An aspartate in a loop between a helix and a strand was the most distinctive residue of this site on Prp, a ribosomal processing cysteine protease from Oscillospiraceae. The binder was an antibody Fv. All structures and effects here were computed, and none was measured at the bench.

Target (possibly a single domain): MKLNAVFEQQDGLYVSAAVSGHAEYESGSEEGMILCAAVSSAMQLTCNTLTECFGAAVSIIENPASDAQNLLSFRLDSPDSVQSELLHGLLIHLQVLAEDYDGMMSVKVRRV

Starting Fv: VH: EVKLQESGGGLVQPGGSLKLSCATSGFDFDDWSMYWVRQTPEKRLEWVAYISNNGRRTYYPDTVKGRFTISRDNAKNTLYLQMSRLKSEDTAMYYCARNRGPRTGFYWGQGTTVTVSS VL: DIVLTQSPSSLSASLGDTITITCHASQNVNIYLSWYQQKPGNIPKLLIYKASNLQTGVPSRFSGSGSGTGFTLTISSLQPEDIATYYCQQLNSRPYTFGGGTKLEIK

Predicted starting complex, target first:
Amino acid sequence: MKLNAVFEQQDGLYVSAAVSGHAEYESGSEEGMILCAAVSSAMQLTCNTLTECFGAAVSIIENPASDAQNLLSFRLDSPDSVQSELLHGLLIHLQVLAEDYDGMMSVKVRRV
Amino acid sequence: EVKLQESGGGLVQPGGSLKLSCATSGFDFDDWSMYWVRQTPEKRLEWVAYISNNGRRTYYPDTVKGRFTISRDNAKNTLYLQMSRLKSEDTAMYYCARNRGPRTGFYWGQGTTVTVSS
Amino acid sequence: DIVLTQSPSSLSASLGDTITITCHASQNVNIYLSWYQQKPGNIPKLLIYKASNLQTGVPSRFSGSGSGTGFTLTISSLQPEDIATYYCQQLNSRPYTFGGGTKLEIK
């Protein structure tokens, strides 16, 4: 199993970031636990920065129909260019993590 | 089962060009960074090129930079190495390689031989 | 790039001997050093990963140790099938570089 990170774009702006699944390499590996913690921390930092530093309105994304656990996932209620660039920074960070943890995380961008 | 199969090697004159391919199967290719590694006639192992899983980053040693280009087609599960301005010192067995996991080691292909001679 | 220097470049030993091969890294590579065996005509075979972990299917007479910049591969009770060239590889940082190899012969 692997983590699946999905970022959505609408009208040229990043509007959401969602991470689901479990990071697993050789079942119960230390690398999987480290990756999950690093991704969770990055999601929390970005979300807190949006809400506490920029006053952004953010909605939490839930996936009750999935048998995969979600890490903190969220959507911008009223996206603007500054908020979009914070999500862009998060995307870049997760892409770098995915390169360092080959096979443990997929990072995708979707247009909505 | 992870499978890596190189092709496209052969005999080339100095200054010539050659394109190597590596067909992959048994894993989700677009989740994995890929490598080309060569083994010289003196049996030295030398990395030649790296490409990230999404193709966004590439790296080369100075000995091949500007002459070799690594690329991938994730829809076809295929890795490539375009070699240009070949020199006699590029003569080697060229291996396609994938990490086994984070910082663990490589899965190796069977290799394809490139011989550059006048 | 991180340079790995193997010693010795070649080695001759008797059946049943215990031998060591060293690999020195030009920079700290933590524990992220692997060892390969390559017999003539074959691709490299992983023996040891993360300095001391034995790859599945590798005989227990192979062992690895070290961290930082100094690493050893030990082969005890040498067997005829151990005739090969041995390589270290660092996987601490890209590009993942290789040592120059150690050619082992049984006399």
């Amino acid at each position: 199993m692997k983590l699946n990170a999905v970022f959505e774009q609408q009208d040229g702006l990043y509007v959401s970031a969602a991470v689901s699944g479990h990071a697993e390499y050789e079942s119960g590996s230390e690398e999987g636990m480290i990756l999950c913690a690093a991704v969770s921390s990055a999601m929390q930092l970005t979300c807190n920065t949006l809400t506490e530093c920029f006053g952004a309105a953010v909605s939490i994304i839930e996936n009750p129909a999935s048998d995969a656990q979600n890490l903190l996932s969220f959507r911008l209620d009223s996206p603007d260019s500054v908020q979009s660039e914070l999500l862009h920074g998060l995307l870049i960070h997760l892409q770098v993590l995915a390169e360092d943890y080959d096979g443990m995380m997929s990072v995708k961008v979707r247009r909505v | 089962e992870v499978k890596l199969q190189e092709s496209g090697g052969g005999l080339v004159q100095p200054g010539g060009s050659l394109k190597l391919s590596c067909a992959t199967s048994g894993f989700d290719f677009d989740d994995w960074s890929m490598y080309w590694v060569r083994q010289t006639p003196e049996k030295r192992l030398e990395w030649v090129a790296y490409i990230s899983n999404n193709g966004r980053r590439t790296y080369y040693p100075d000995t091949v930079k500007g002459r070799f280009t690594i690329s991938r087609d994730n829809a076809k599960n295929t890795l490539y190495l375009q070699m240009s301005r070949l020199k006699s010192e590029d003569t080697a067995m060229y291996y396609c390689a994938r990490n086994r996991g984070p910082r663990t080691g490589f899965y190796w292909g069977q290799g394809t031989t490139v011989t550059v001679s006048s | 790039d991180i340079v790995l220097t193997q010693s010795p470049s070649s080695l001759s030993a008797s059946l049943g001997d215990t031998i060591t091969i060293t690999c020195h890294a030009s920079q700290n590579v933590n524990i992220y050093l692997s060892w390969y065996q390559q017999k003539p005509g074959n691709i490299p075979k992983l023996l040891i990963y993360k300095a001391s972990n034995l790859q599945t299917g590798v005989p227990s007479r192979f062992s690895g140790s070290g961290s930082g910049t100094g690493f050893t591969l030990t082969i005890s009770s040498l067997q005829p099938e151990d005739i090969a060239t041995y390589y270290c590889q660092q996987l601490n940082s890209r590009p993942y570089t290789f040592g120059g190899g150690t050619k082992l012969e049984i006399k």

That aspartate is target D102. Numbering runs sequentially along each chain, without an antibody scheme. Binder residues are marked heavy or light, and unmarked residues belong to the target. Each candidate was built on the incumbent, the best design up to then.

## Candidate 1

The changes were heavy D31H/W32K/G101F/P102F. In CDR-H1, heavy D31 had a salt bridge to K2 and heavy W32 lay against D102 and G103. In CDR-H3, heavy G101 grazed Y25 and heavy P102 rested on E31, Y101 and M104. The variant lost a great deal of predicted affinity. It had no reliable pose, so the cause could not be located.

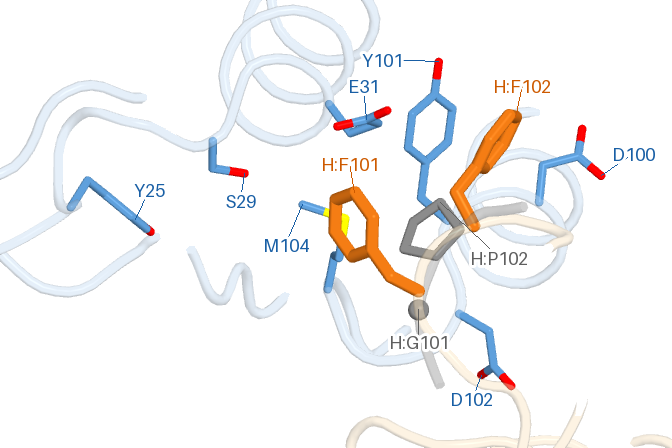
Heavy P102F/G101F near target Y25, E31, Y101 and M104, with old side chains gray, new ones orange and target residues blue. Only one of the repeated predictions is pictured each time, with dashes for its possible hydrogen bonds; the text goes by what most predictions agree on, which may be fewer bonds.

## Candidate 2

In heavy S33Y/S52Q/R100K/R103I, the original residues respectively hydrogen-bonded to D102, packed against E99, made a backbone hydrogen bond with Y25 and touched nothing consistently. If tested, this candidate would be expected to finish far behind the incumbent. Its placement was uncertain, perhaps because larger side chains crowded the interface.

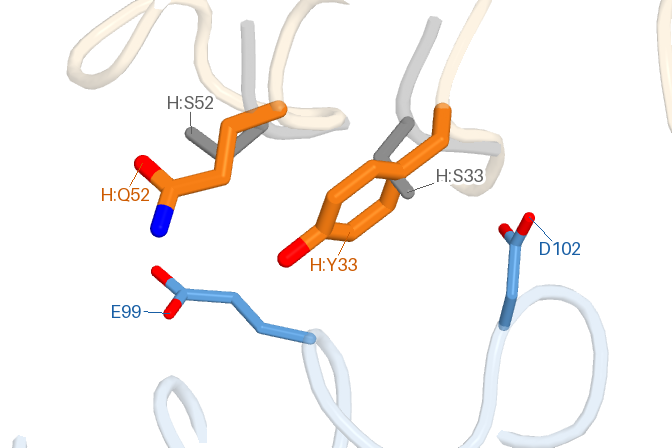
Heavy S33Y/S52Q with target E99 and D102.

## Candidate 3

Heavy D31H alone replaced the aspartate that paired with K2 and bonded backbone to backbone with G103. Against the incumbent, predicted binding was weaker. No dependable pose emerged, though a bulkier, uncharged ring is plausibly a poorer partner for lysine.

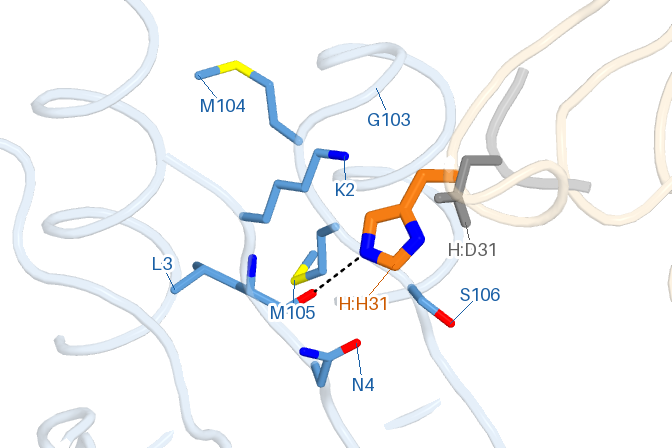
Heavy D31H near target K2, G103 and S106.

## Candidate 4

Heavy S33Y isolated the change to the serine that hydrogen-bonded to D102. The model said it greatly weakened the interface, and could not place the Fv with confidence. Tyrosine keeps a hydroxyl but probably carries it too far out, on too large a side chain. This alone could account for candidate 2.

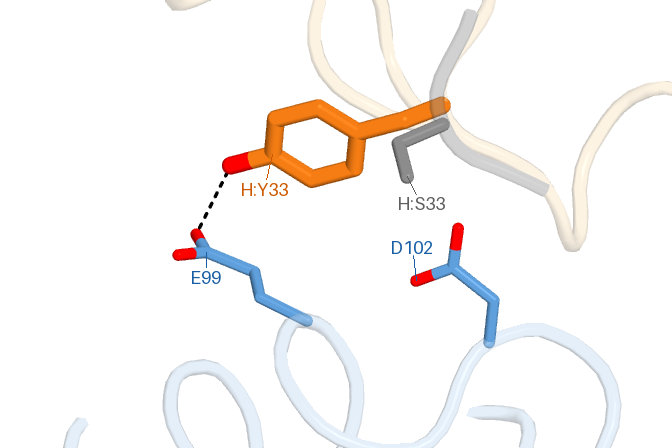
Heavy S33Y beside target E99 and D102.

## Candidate 5

Heavy W32N exchanged the ring lying against D102 and G103 for a small amide. The predicted call was reduced binding. Asparagine only brushed those residues, and light R94 lost its salt bridge to D102, although heavy D31 gained contact with S106. The broad ring probably helped seat the target loop.

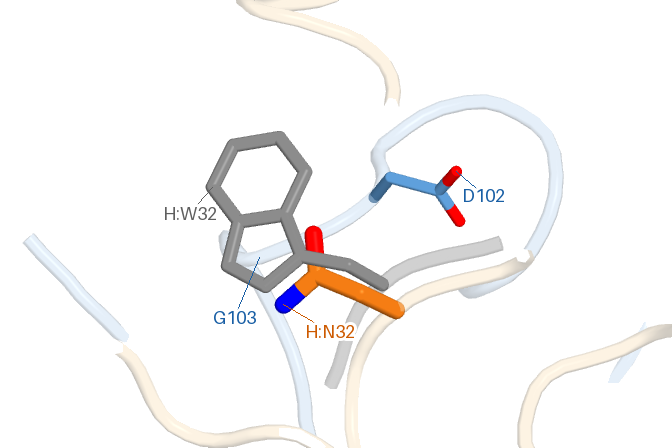
Heavy W32N with target D102 and G103.

## Candidate 6

Heavy N53Q lengthened a CDR-H2 residue that scarcely reached A98 and E99. This variant gained predicted affinity and became the incumbent. Glutamine hydrogen-bonded to D102 and the A98 backbone, presumably thanks to its extra methylene. Heavy D31 also picked up S106 and K108, while heavy P102 left E31 and light R94 lost its D102 salt bridge.

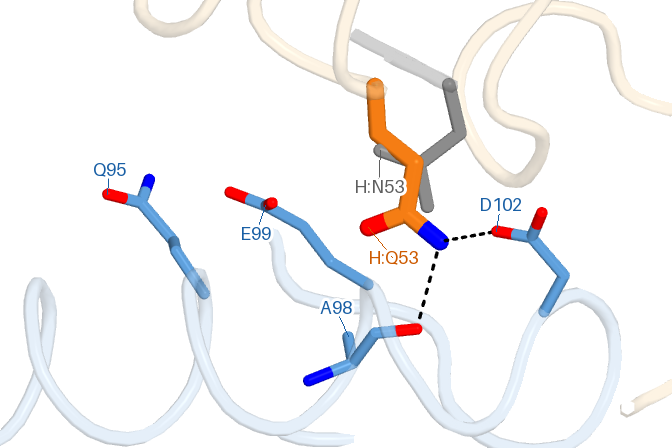
Heavy N53Q among target Q95, A98, E99 and D102.

## Candidate 7

Next came heavy D31N/S33R/N54G/N99R. Heavy D31 had engaged K2, S106 and K108, heavy N54 had bonded to Q95, and heavy S33 and N99 to D102. In a test, it would be expected to trail the incumbent badly. There was no trustworthy pose. Arginines complement D102 in charge but may have been too long to fit.

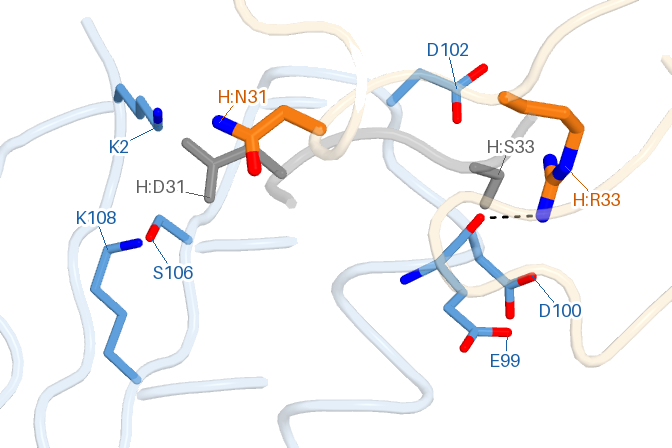
Heavy D31N/S33R near target K2, D102, S106 and K108.

## Candidate 8

Heavy D31S removed the carboxylate that bridged K2 and K108 and bonded to S106. Compared with the incumbent, it was predicted to be weaker. Serine hydrogen-bonded to K2 and, through its backbone, to G103, while heavy N54 let go of Q95. In this pose, neutral bonds apparently could not replace the salt bridges.

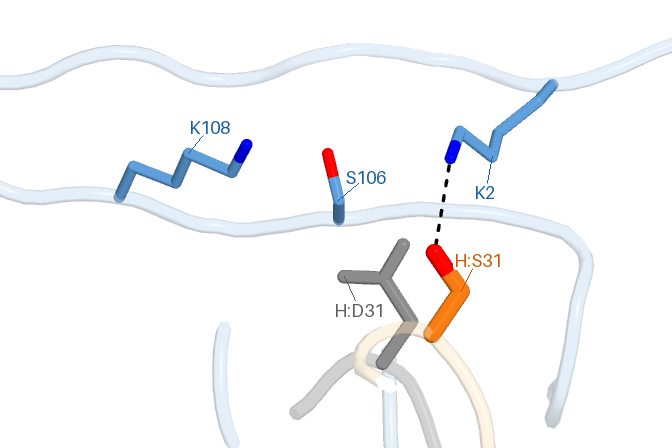
Heavy D31S with target K2, S106 and K108.

## Candidate 9

Heavy D30E extended an acid that was paired with K108. The model said the interface stayed about as strong, so the incumbent remained. Glutamate kept the salt bridge while heavy D31 lost its own to K108, suggesting that the acids shared this lysine.

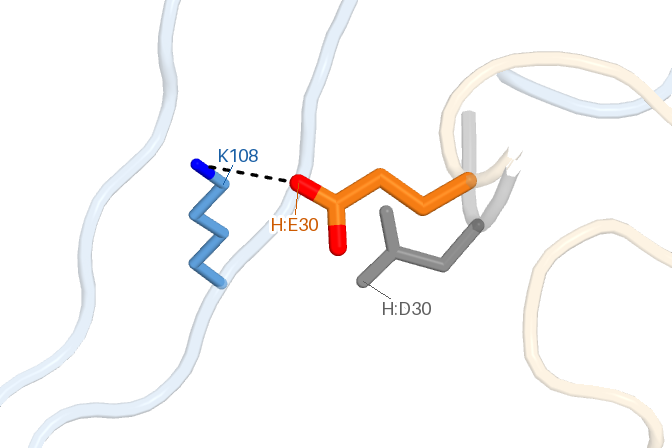
Heavy D30E facing target K108.

## Candidate 10

Heavy D31S/S33T/N99L came with light V29I. Heavy D31 had held K2, S106 and K108, heavy S33 and N99 had bonded to D102, and light V29 had no stable contact. The predicted call was enhanced binding, and all these changes were carried forward.

The pose shifted. Heavy S31 bonded to K108 and, through its backbone, to K2, while heavy T33 grazed D102 and heavy L99 packed against it. Heavy D28 now paired with K108, heavy Y35 bonded to D102, and heavy Q53 reached the M105 backbone. Some contacts with E99 were lost, as was heavy W32's packing on D102. The new arrangement may explain why heavy D31S, costly alone, was acceptable here, but no single change can be credited.

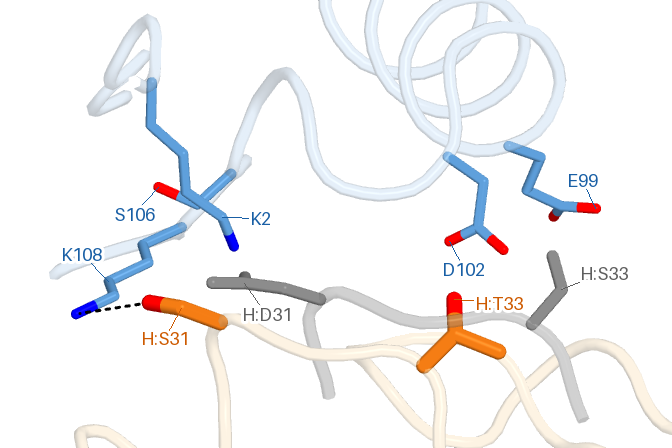
Heavy D31S/S33T near target K2, D102 and K108.

## Candidate 11

Heavy D30E returned in the new background, where the aspartate still paired with K108. The variant roughly kept its predicted affinity and was not adopted. Glutamate merely lay against K108, and heavy S31 lost its bond to that lysine, so the extra length seemed to buy nothing.

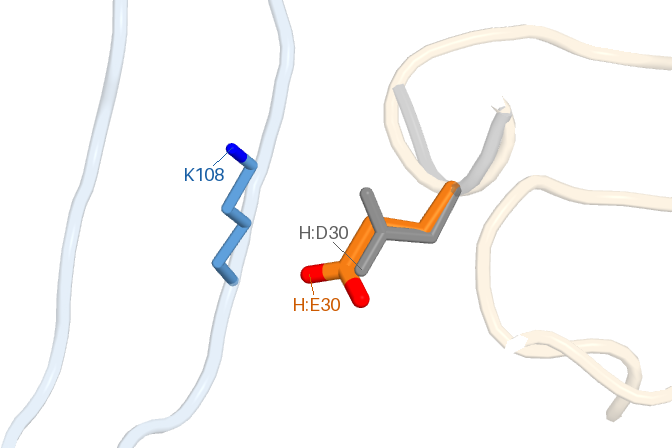
Heavy D30E beside target K108.

## Candidate 12

Heavy D30E/R56G was combined with light Y32H/S93K. Heavy D30 had paired with K108, light Y32 had brushed E31, and the others had no lasting contact. If tested, this set would be expected to beat the incumbent, and it took over. Heavy E30 both packed and paired with K108, and heavy T33 gained a hydrogen bond to D102. The other new residues made no steady contact. Since heavy D30E alone was neutral, they may have helped indirectly.

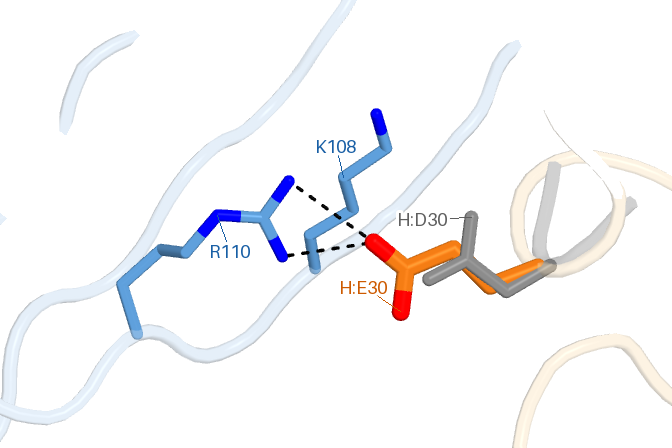
Heavy D30E with target K108 and R110.

## Candidate 13

Heavy T33S/S52N/L99F was joined by light R94M. Heavy T33 and L99 had contacted D102, heavy S52 had touched E99, and light R94 in CDR-L3 had formed salt bridges with both. Versus the incumbent, modelled binding was far weaker. In a shifted pose, heavy S33 still bonded to D102, but heavy N52 and F99 made only glancing contact and light M94 none. Losing a positive charge between the acids was a likely contributor.

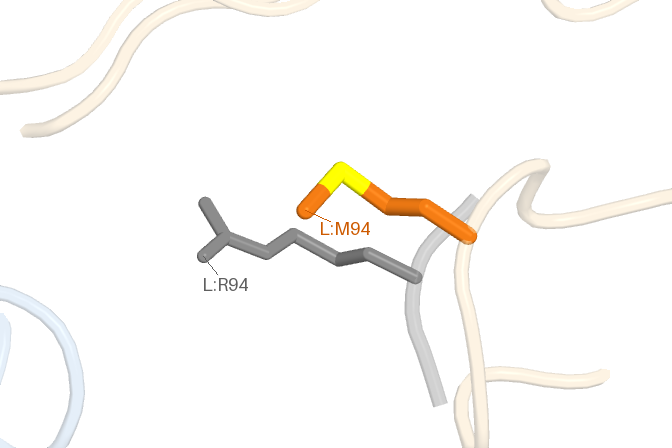
Light R94M, with the earlier binder overlaid on the new pose and no target residue near enough to draw.

## Candidate 14

Light Y96H changed only a CDR-L3 tyrosine that hydrogen-bonded to D102. The model said this severely weakened the interface. Histidine made no stable contact, probably because it could not put a donor where the tyrosine hydroxyl had been.

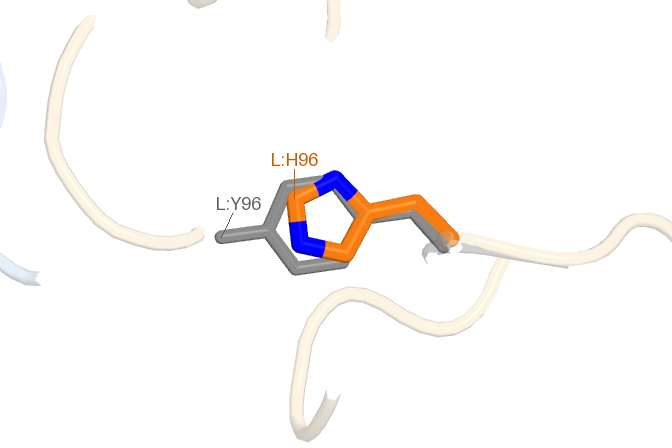
Light Y96H, with the earlier binder overlaid on the new pose and no target residue within drawing range.

## Candidate 15

Heavy E30D/S31D/T58I came with light N53T. Heavy E30 had engaged K108, the heavy S31 backbone had bonded to K2, and the rest had no regular contact. The predicted call was reduced binding. Both aspartates paired with K108, yet heavy T33 lost its bond to D102. That loss may have mattered, but the contacts did not settle it.

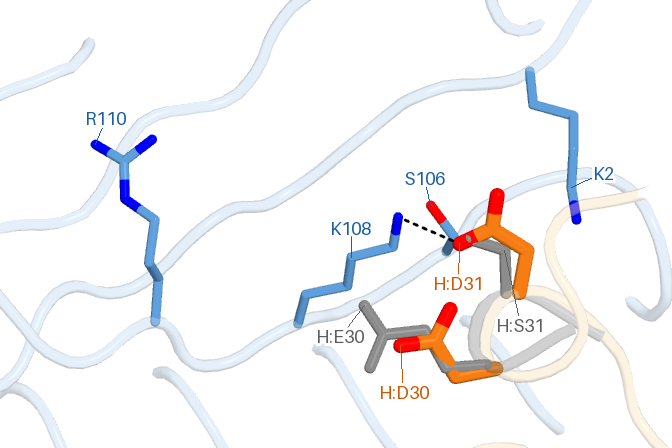
Heavy S31D/E30D near target K2, S106 and K108.

## Candidate 16

In heavy E30D/Y35F/P102G with light Y96R, the old residues had held K108 (heavy E30), D102 (both tyrosines), and G103 and M104 (heavy P102). The variant lost much of its predicted affinity. Every replacement made only marginal contact, and light R94 moved from D102 to D100. Stripping the hydroxyls from around D102 was a plausible cause, and arginine did not appear to compensate.

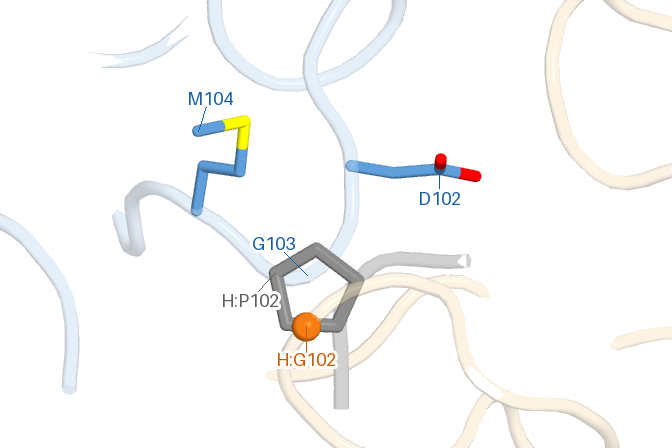
Heavy P102G beside target D102, G103 and M104.

## Candidate 17

Heavy S31D/Y59M was paired with light R94S/Y96W. Heavy S31 had bonded to K2, heavy Y59 to E99, light Y96 to D102, and light R94 to both acids. In a test, it would be expected to fall far short of the incumbent. The pose moved and heavy D31 engaged K2 and S106, but the other replacements lost touch with the target. The missing partners for E99 and D102 probably outweighed that gain.

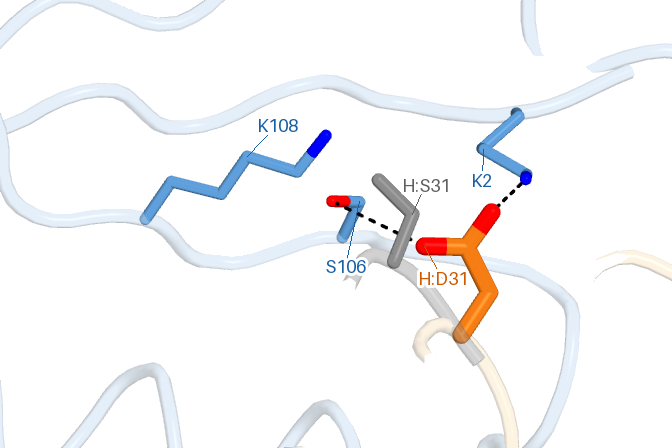
Heavy S31D with target K2, S106 and K108.

## Candidate 18

Heavy S52Y/R57Y/L99F came with light Y96D. Heavy S52 had packed against E99 and heavy R57 had formed a salt bridge with it, while heavy L99 and light Y96 had contacted D102. Against the incumbent, predicted binding was far weaker. No credible pose resulted, though added bulk, a lost positive charge and an acid facing D102 were all reasonable suspects.

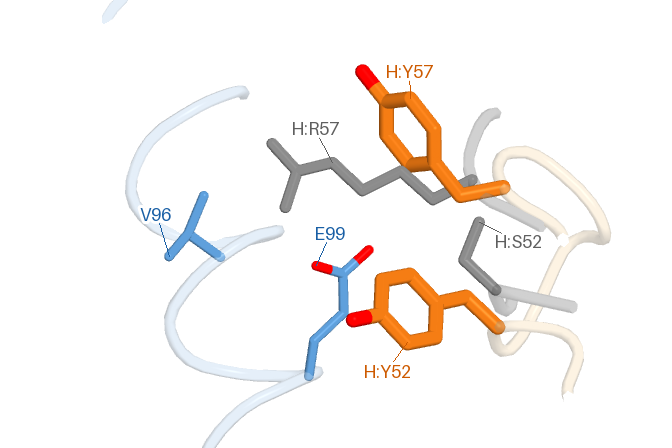
Heavy R57Y/S52Y near target V96 and E99.

## What this target wants

Candidate 12 was the best overall, carrying heavy D30E/D31S/S33T/N53Q/R56G/N99L and light V29I/Y32H/S93K. It had a confidently modelled interface and was predicted to bind far better than the start.

Final Fv: VH: EVKLQESGGGLVQPGGSLKLSCATSGFDFESWTMYWVRQTPEKRLEWVAYISQNGGRTYYPDTVKGRFTISRDNAKNTLYLQMSRLKSEDTAMYYCARLRGPRTGFYWGQGTTVTVSS VL: DIVLTQSPSSLSASLGDTITITCHASQNINIHLSWYQQKPGNIPKLLIYKASNLQTGVPSRFSGSGSGTGFTLTISSLQPEDIATYYCQQLNKRPYTFGGGTKLEIK

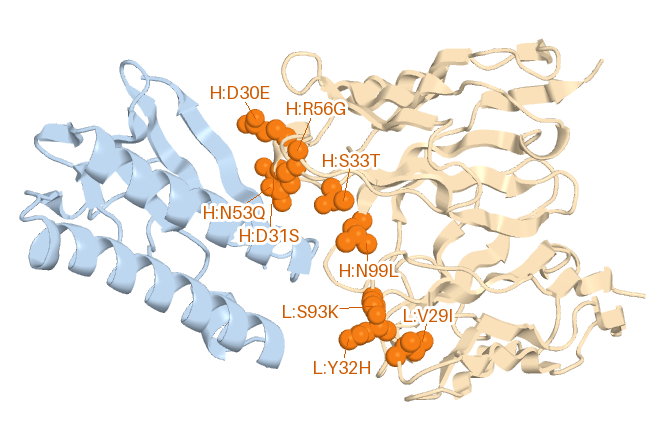
The final complex, with the target pale blue, the binder pale orange and side chains that differ from the start as orange spheres.

The predictions favor surrounding D102 with well-placed hydroxyls: a small one at heavy 33 and tyrosines at heavy 35 and light 96, with leucine at heavy 99 packed alongside. They favor arginine at light 94 spanning D102 and E99, with heavy R57 and Y59 also holding E99.

Along the neighboring strand, the preferred arrangement had glutamine at heavy 53 reaching the M105 and V107 backbone, and acids at heavy 28 and 30 facing K108. Heavy W32 ended up against K2, and heavy P102 against G103 and M104. Heavy 31 depended on context, with aspartate preferred early and serine retained after the pose shifted.

The predictions argue against bulk at heavy 33, shrinking heavy W32 and replacing light Y96. Less directly, since those changes came in groups, they also discourage removing the arginines around E99 and D102 or piling more acid onto K108.